# Substitutions in an antibody Fv against an ACT domain-containing protein

The target, an ACT domain-containing protein from Nitrososphaerota (residues unprefixed): MSRRRLLVRLSNSYEAVLKLLLFAKQGRISLRELHLKSDDDEISAEMVVEAPPEKVDWFVKKASGSPIVIECRSLE

The starting Fv (heavy chain H:, light chain L:, each numbered sequentially): VH: EVQLVESGGGLVQPGGSLKLSCAASGFTIVVKYIHWVRQASGKGLEWVGRIYSNSLNFATAYAASMRGRLTISRDDSKNTAFLQMNSLKSDDTAMYYCVIRNNTTLSQWGQGTLVTVSS VL: DIVMTQSPLSLSVTPGEPASISCRSSQSLQLFENVDMLEWYLQKPGQSPQPLIYLASSRASGVPDRFSGSGSGTDFTLKIIRVEAEDAGTYYCMQPLRKRYTFGQGTRLEIK

Folding the sequences together gives this model.
């Protein structure tokens, strides 16, 4: 288990946010904090998660491959 | 060898048009975000615009100073991005750089191609 | 658009001495707590620009540890703890917070 801060940039849509949360659910990622800001036609998200490192890596790869995610990376 | 090479610069008259190319080698641009940055002789850097990847519907953004005069496009099958400039003015004279943004920075720059707008 | 203002515009430094460059933005660059969207770039004479710093304080790949960035909100600083001859060039701050990126006007660093 490790606590990670992730920076995620998304298309500005409800679908993008819902899909991001669905990926976290599918990966059994424990979501501790979620901060969202909408600016122009994009949404920025800070996610604080707790999960084994391999699940966090899976989540980052899954989100990064989604067509509605502009970027997803660890802030560590 | 990883490279970005701009081409298509040259001398053009005011009111003219020019299309710049940015050819990548050693990597594919398919998942990359392509930016254009210019620099007039002896001046600072000015961001011109960018185009996202196919997964983001090739969404573009442009500097306010370029309103309606630019089109950025890409042909991933040719591993090449383009900057179409119209209604050129003398203050568009600059070196134009093609730039790849990674997750953190404008990380990879070409050598630039010079555009001179003069009668 | 966010206006980026650098000072000084020109700086002359003796080799081995520190250098400090300031960048101020017209709006806060803070996206989240301790996440400031500010980057630094170096353009050496006759070369294309290269990244130095991202997120205000993180060094880009291959950047020597004599370079450090600091600051938050609207006020940022780039420091070189011991300037070397190869550090000569023009330094730019840049914000990628908004979709229209903007650069500072540049600071020319000369080595005495």

Every structure and binding outcome here came from prediction, not measurement.

## Round 1: L:K99->Y

L:K99, in CDR-L3, formed a salt bridge with the target's D41. Following L:K99->Y, the Fv was predicted to bind far more weakly. It could not be placed reliably, perhaps because a neutral tyrosine cannot replace the charge pairing with this acidic loop.

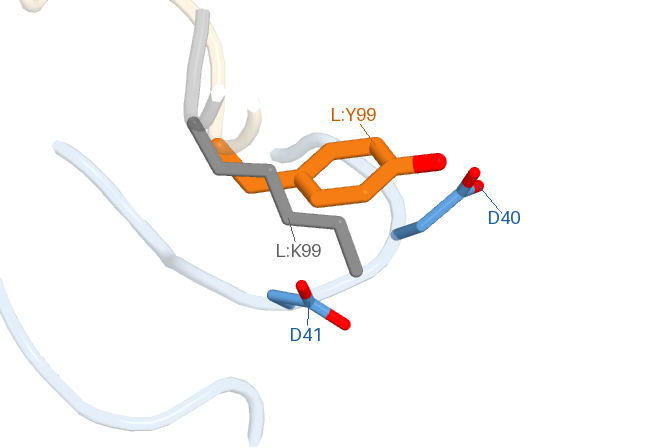
L:K99->Y near D40 and D41, with the old side chain gray, the new one orange and target residues blue. These views use one predicted model apiece and draw its polar contacts as dashes; only those that persist from model to model count as bonds in the text.

## Round 2: L:V35->I/L:R98->T

L:V35 in CDR-L1 grazed R5 and L75, while L:R98 in CDR-L3 paired with D39. The substitutions seemed to leave predicted affinity far lower, with no trustworthy pose. Removing another positive charge from the acidic loop was a plausible cause, though the isoleucine may have contributed.

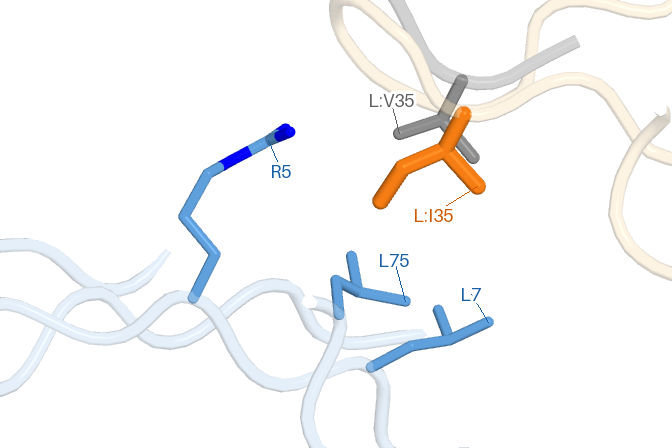
L:V35->I with target residues R5, L7 and L75.

## Round 3: H:L56->W/L:K99->L

H:L56 in CDR-H2 rested against I70, and L:K99 paired with D41. With tryptophan and leucine there, the modelled binder held the target far less firmly. No dependable pose emerged. Both neutral replacements of L:K99 had now fared badly, suggesting that the starting design needed that charge.

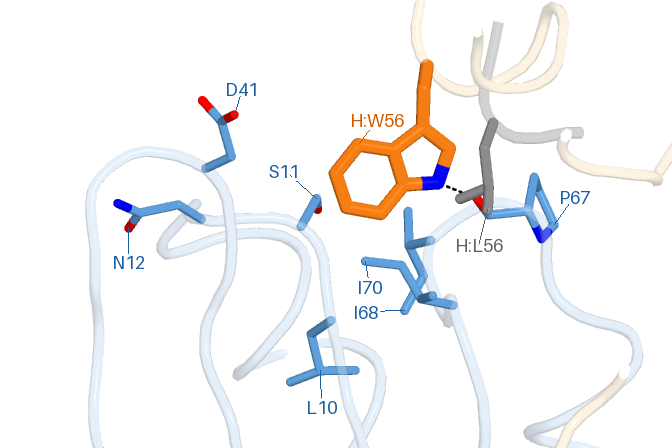
H:L56->W among target residues including S11, P67 and I70.

## Round 4: H:S55->A/H:T104->E/L:Q30->W

H:S55 in CDR-H2 lay against P67, H:T104 in CDR-H3 against R73, and L:Q30 in CDR-L1 brushed K37. The prediction flagged affinity as down.

All three new residues made only glancing contact, and the glutamate formed no salt bridge with R73. Looser packing may have outweighed gains elsewhere, including CDR-L3 backbone hydrogen bonds to R9.

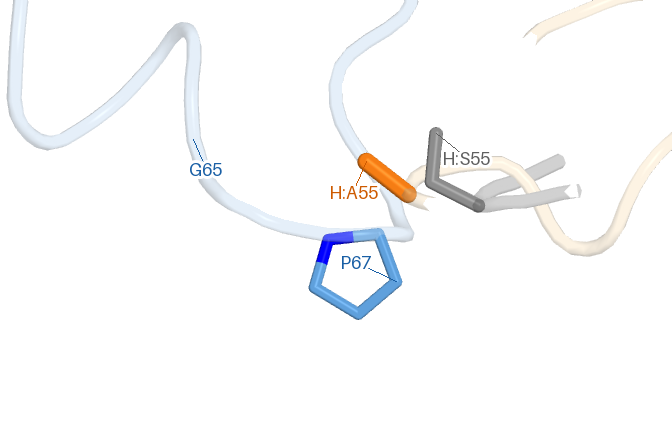
H:S55->A beside the target's G65 and P67.

## Round 5: H:Y52->L/L:E33->P

H:Y52 in CDR-H2 hydrogen-bonded to E42 and leaned on I70, while the backbone of L:E33 in CDR-L1 bonded to R5. The binder bearing both substitutions underperformed the baseline, still the starting design, in predicted affinity.

Proline kept the backbone bond, but leucine lost E42 and scarcely reached I70. Either that loss or proline's rigidity could have been responsible.

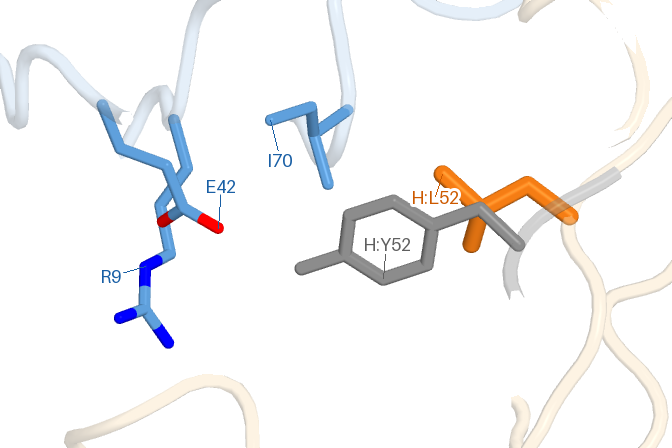
H:Y52->L with target residues R9, E42 and I70.

## Round 6: H:V31->R/H:Y52->L/H:T104->W

H:V31 in CDR-H1 had no lasting contact, H:Y52 engaged E42 and I70, and H:T104 touched R73. What these substitutions produced was tighter predicted binding, and the variant became the baseline.

H:R31 hydrogen-bonded to the backbone of S64, G65 and S66 and lay against P67, at a helix end where exposed carbonyls typically suit arginine. H:W104 spread over L7, R9, E71, C72 and R73, its backbone bonding to E71. These gains probably outweighed losing the tyrosine's contacts and H:Y33's hydrogen bond to I70, though no substitution was tested alone. H:R50 also replaced L:K99 as D41's salt-bridge partner.

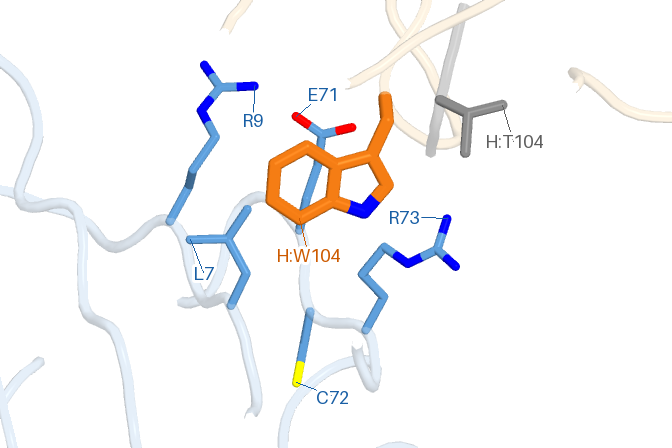
H:T104->W with target residues L7, R9, E71, C72 and R73.

## Round 7: H:S55->R/L:L55->T/L:Y101->K

H:S55 hydrogen-bonded to P67's backbone, L:L55 in CDR-L2 sat against L7, and L:Y101 in CDR-L3 had no stable partner. Following these substitutions, the Fv was expected to bind more weakly.

H:R55 kept the P67 bond, while L:T55 traded L7 for a hydrogen bond to R73, and L:Y54 lost its own bond to R73. Giving up hydrophobic contact merely to swap hydrogen bonds may have been costly.

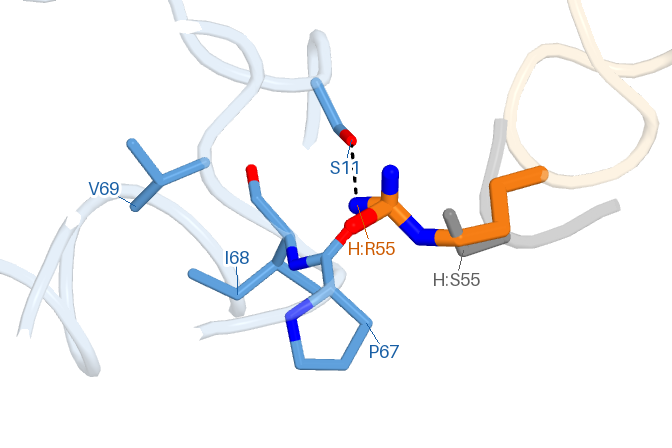
H:S55->R near the target's S11, P67, I68 and V69.

## Round 8: H:L56->N/L:S58->E

H:L56 contacted S11 and I70, while L:S58 in CDR-L2 hardly reached R73. This pair appeared to leave computed affinity higher and was carried forward.

L:E58 lay along R73 and formed a salt bridge with it. H:N56 kept S11 but released I70, and H:S55's backbone gained a bond to S11. The new charge pair was an attractive explanation, although the polar asparagine may also have helped.

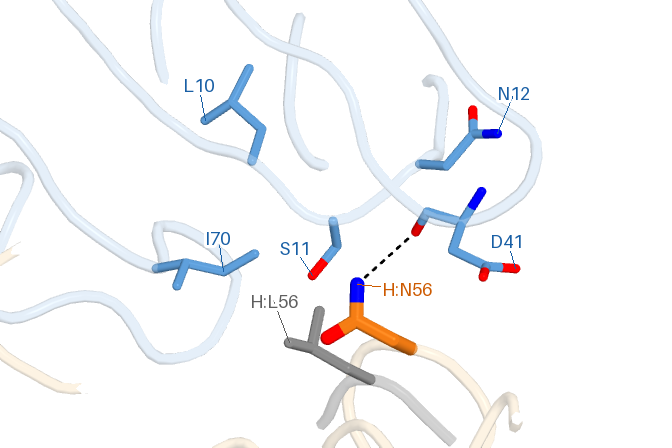
H:L56->N among target residues including S11, N12 and I70.

## Round 9: H:S55->R/L:L31->R/L:L55->Q

H:S55 hydrogen-bonded to S11 and P67, L:L31 in CDR-L1 touched S44 and bonded to K37 through its backbone, and L:L55 met L7. With all three replaced, the binder held the target far less firmly in the prediction.

L:R31 gained a salt bridge with D39, and L:Q55 bonded to E71 and R73. However, the pose shifted, H:R55 lost the serine's bonds, and H:R31 let go of G65 and S66. The new polar contacts apparently came at the expense of the existing fit.

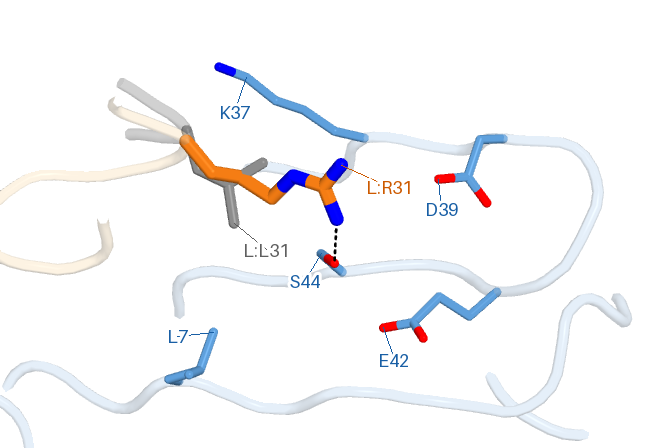
L:L31->R among target residues including K37, D39 and S44.

## Round 10: H:F58->Y

H:F58 in CDR-H2 made no sustained contact with the target. Predicted affinity registered as about level with tyrosine there, and the baseline stood. The added hydroxyl found no target partner, which probably explained the indifference.

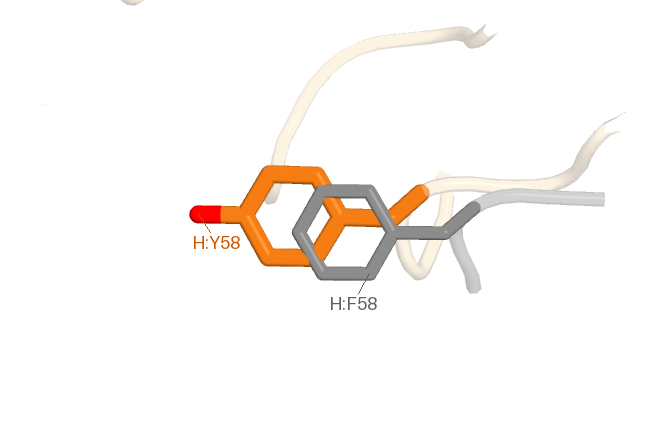
H:F58->Y, with no target residue close enough to draw.

## Round 11: L:N34->L

L:N34 in CDR-L1 only skimmed R5. The binder bearing L:N34->L fell far short of the baseline in predicted affinity.

Leucine gained contact with R5, E46 and L75, but the backbone hydrogen bonds from L:L31 to K37 and L:E33 to R5 disappeared, as did H:R31's bond to S66. Asparagine may have maintained a loop shape that mattered more than extra packing.

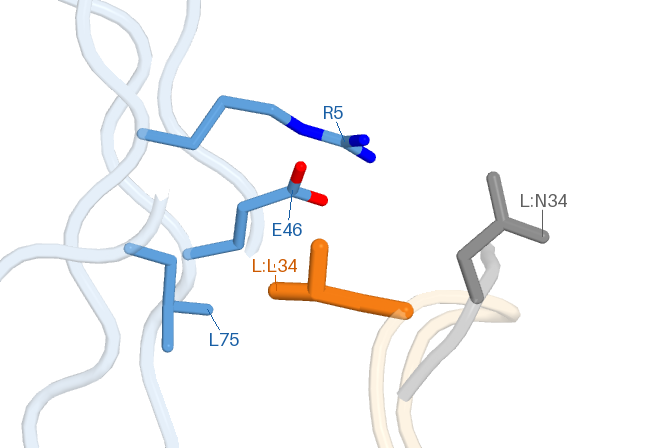
L:N34->L with target residues R5, E46 and L75.

## Round 12: H:W104->K/L:F32->W

H:W104 covered the strand surface around L7 and R73, while L:F32 in CDR-L1 nestled among L7, H35, K37, S44, A45 and E46. What this pair produced was far weaker predicted binding, without a credible pose. Lysine may have been repelled by R9 and R73, or tryptophan may have overfilled the phenylalanine's site.

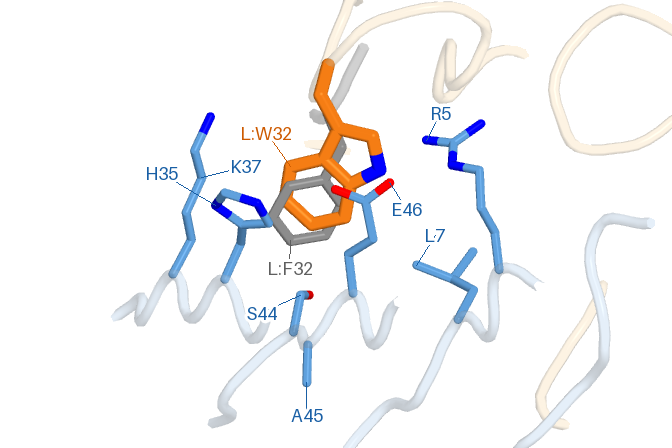
L:F32->W laid onto the earlier design's pose, among target residues including L7, H35, K37 and E46.

## Round 13: L:P96->S

L:P96 in CDR-L3 had no persistent target contact. Following L:P96->S, the Fv was predicted to bind about as strongly as before, and the substitution was not kept. Serine likewise found no partner, suggesting that the proline ring was dispensable.

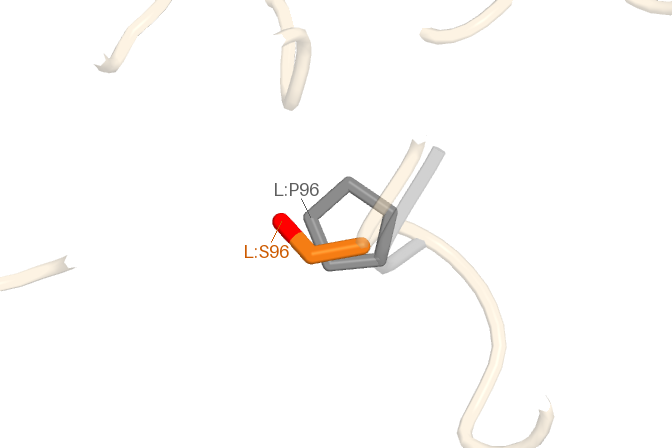
L:P96->S, with no target residue near enough to show.

## Round 14: H:A59->V

H:A59 in CDR-H2 rested against D41. Valine seemed to leave computed affinity about where it was, so alanine stayed. Contact with D41 faded while H:S55 regained packing against P67, small changes that may have cancelled out.

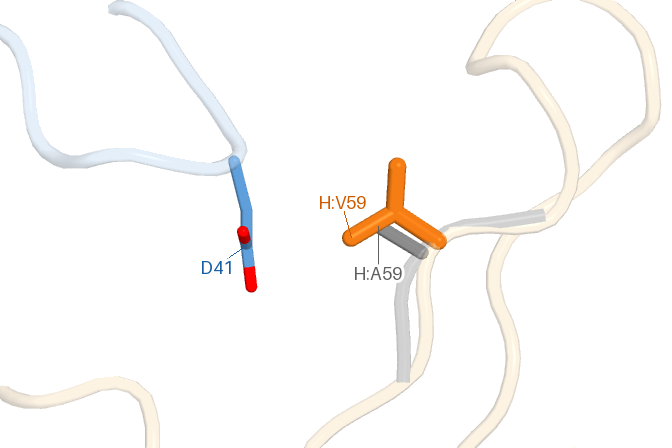
H:A59->V beside the target's D41.

## Round 15: H:Y33->F/L:L31->N/L:Y54->F

H:Y33 in CDR-H1 leaned on I70, L:L31 engaged K37 and S44, and the framework residue L:Y54 lay against R73 and hydrogen-bonded to it. With these substitutions, the modelled binder held the target far less firmly.

The pose was too uncertain to interpret. Phenylalanine lacks the hydroxyl to bond with R73, and asparagine may have unsettled CDR-L1, but the effects could not be separated.

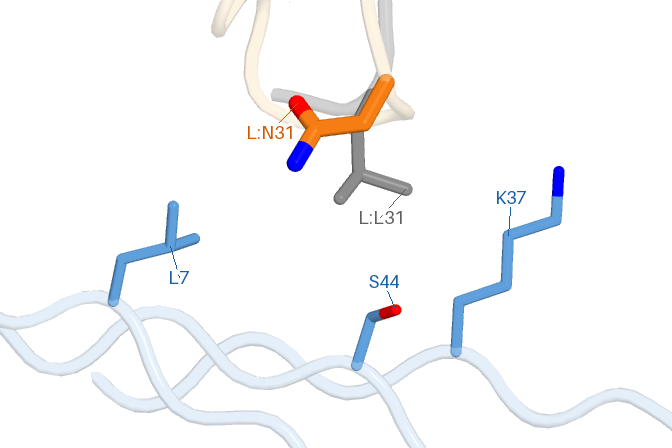
L:L31->N with target residues L7, K37 and S44.

## Round 16: H:N102->A

H:N102 in CDR-H3 made no consistent target contact. With alanine there, predicted affinity went up, and the substitution was kept. H:A102 only brushed E71, so the contacts did not explain the gain. A smaller side chain may have helped the loop settle.

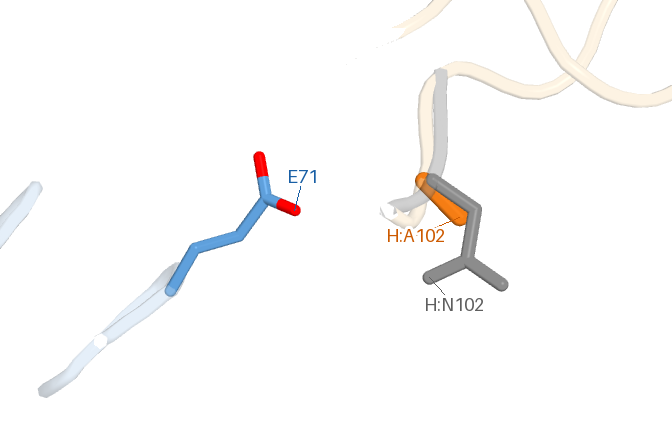
H:N102->A beside the target's E71.

## The final design

The best design combined H:V31->R/H:Y52->L/H:L56->N/H:N102->A/H:T104->W/L:S58->E. It had a confidently modelled interface and was predicted to bind far more strongly than the start.

Its sequence: VH: EVQLVESGGGLVQPGGSLKLSCAASGFTIVRKYIHWVRQASGKGLEWVGRILSNSNNFATAYAASMRGRLTISRDDSKNTAFLQMNSLKSDDTAMYYCVIRANWTLSQWGQGTLVTVSS VL: DIVMTQSPLSLSVTPGEPASISCRSSQSLQLFENVDMLEWYLQKPGQSPQPLIYLASERASGVPDRFSGSGSGTDFTLKIIRVEAEDAGTYYCMQPLRKRYTFGQGTRLEIK

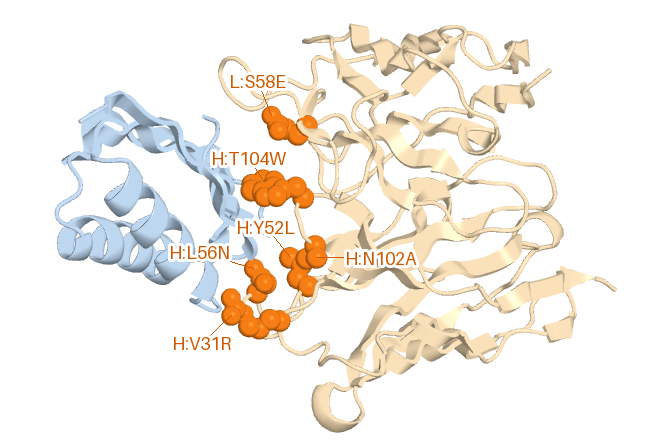
The whole final complex, with the target pale blue, the binder pale orange and side chains that differ from the start as orange spheres.

## What this target wants

The predictions favored aromatic and hydrophobic side chains over the target's strands: H:W104 across L7, R9 and E71 to R73, L:F32 near H35 and K37, L:L55 on L7, and H:Y33 on I70. Around them, they favored well-placed polar partners: H:R31 at the S64 to S66 backbone, H:R50 at D41, L:Y54 and L:E58 at R73, and the small H:S55 and H:N56 at P67 and S11. Alanine was preferred to asparagine at H:102, the only gain traced to a single substitution.

They disfavored disturbing CDR-L1 and its backbone bonds to K37 and R5, and, in the starting design, removing positive charges facing D39 and D41. Variants combining a polar L:55 with arginine at H:55 also fared poorly. Extra contacts did not guarantee better predicted binding, particularly when established backbone hydrogen bonds were lost along the way.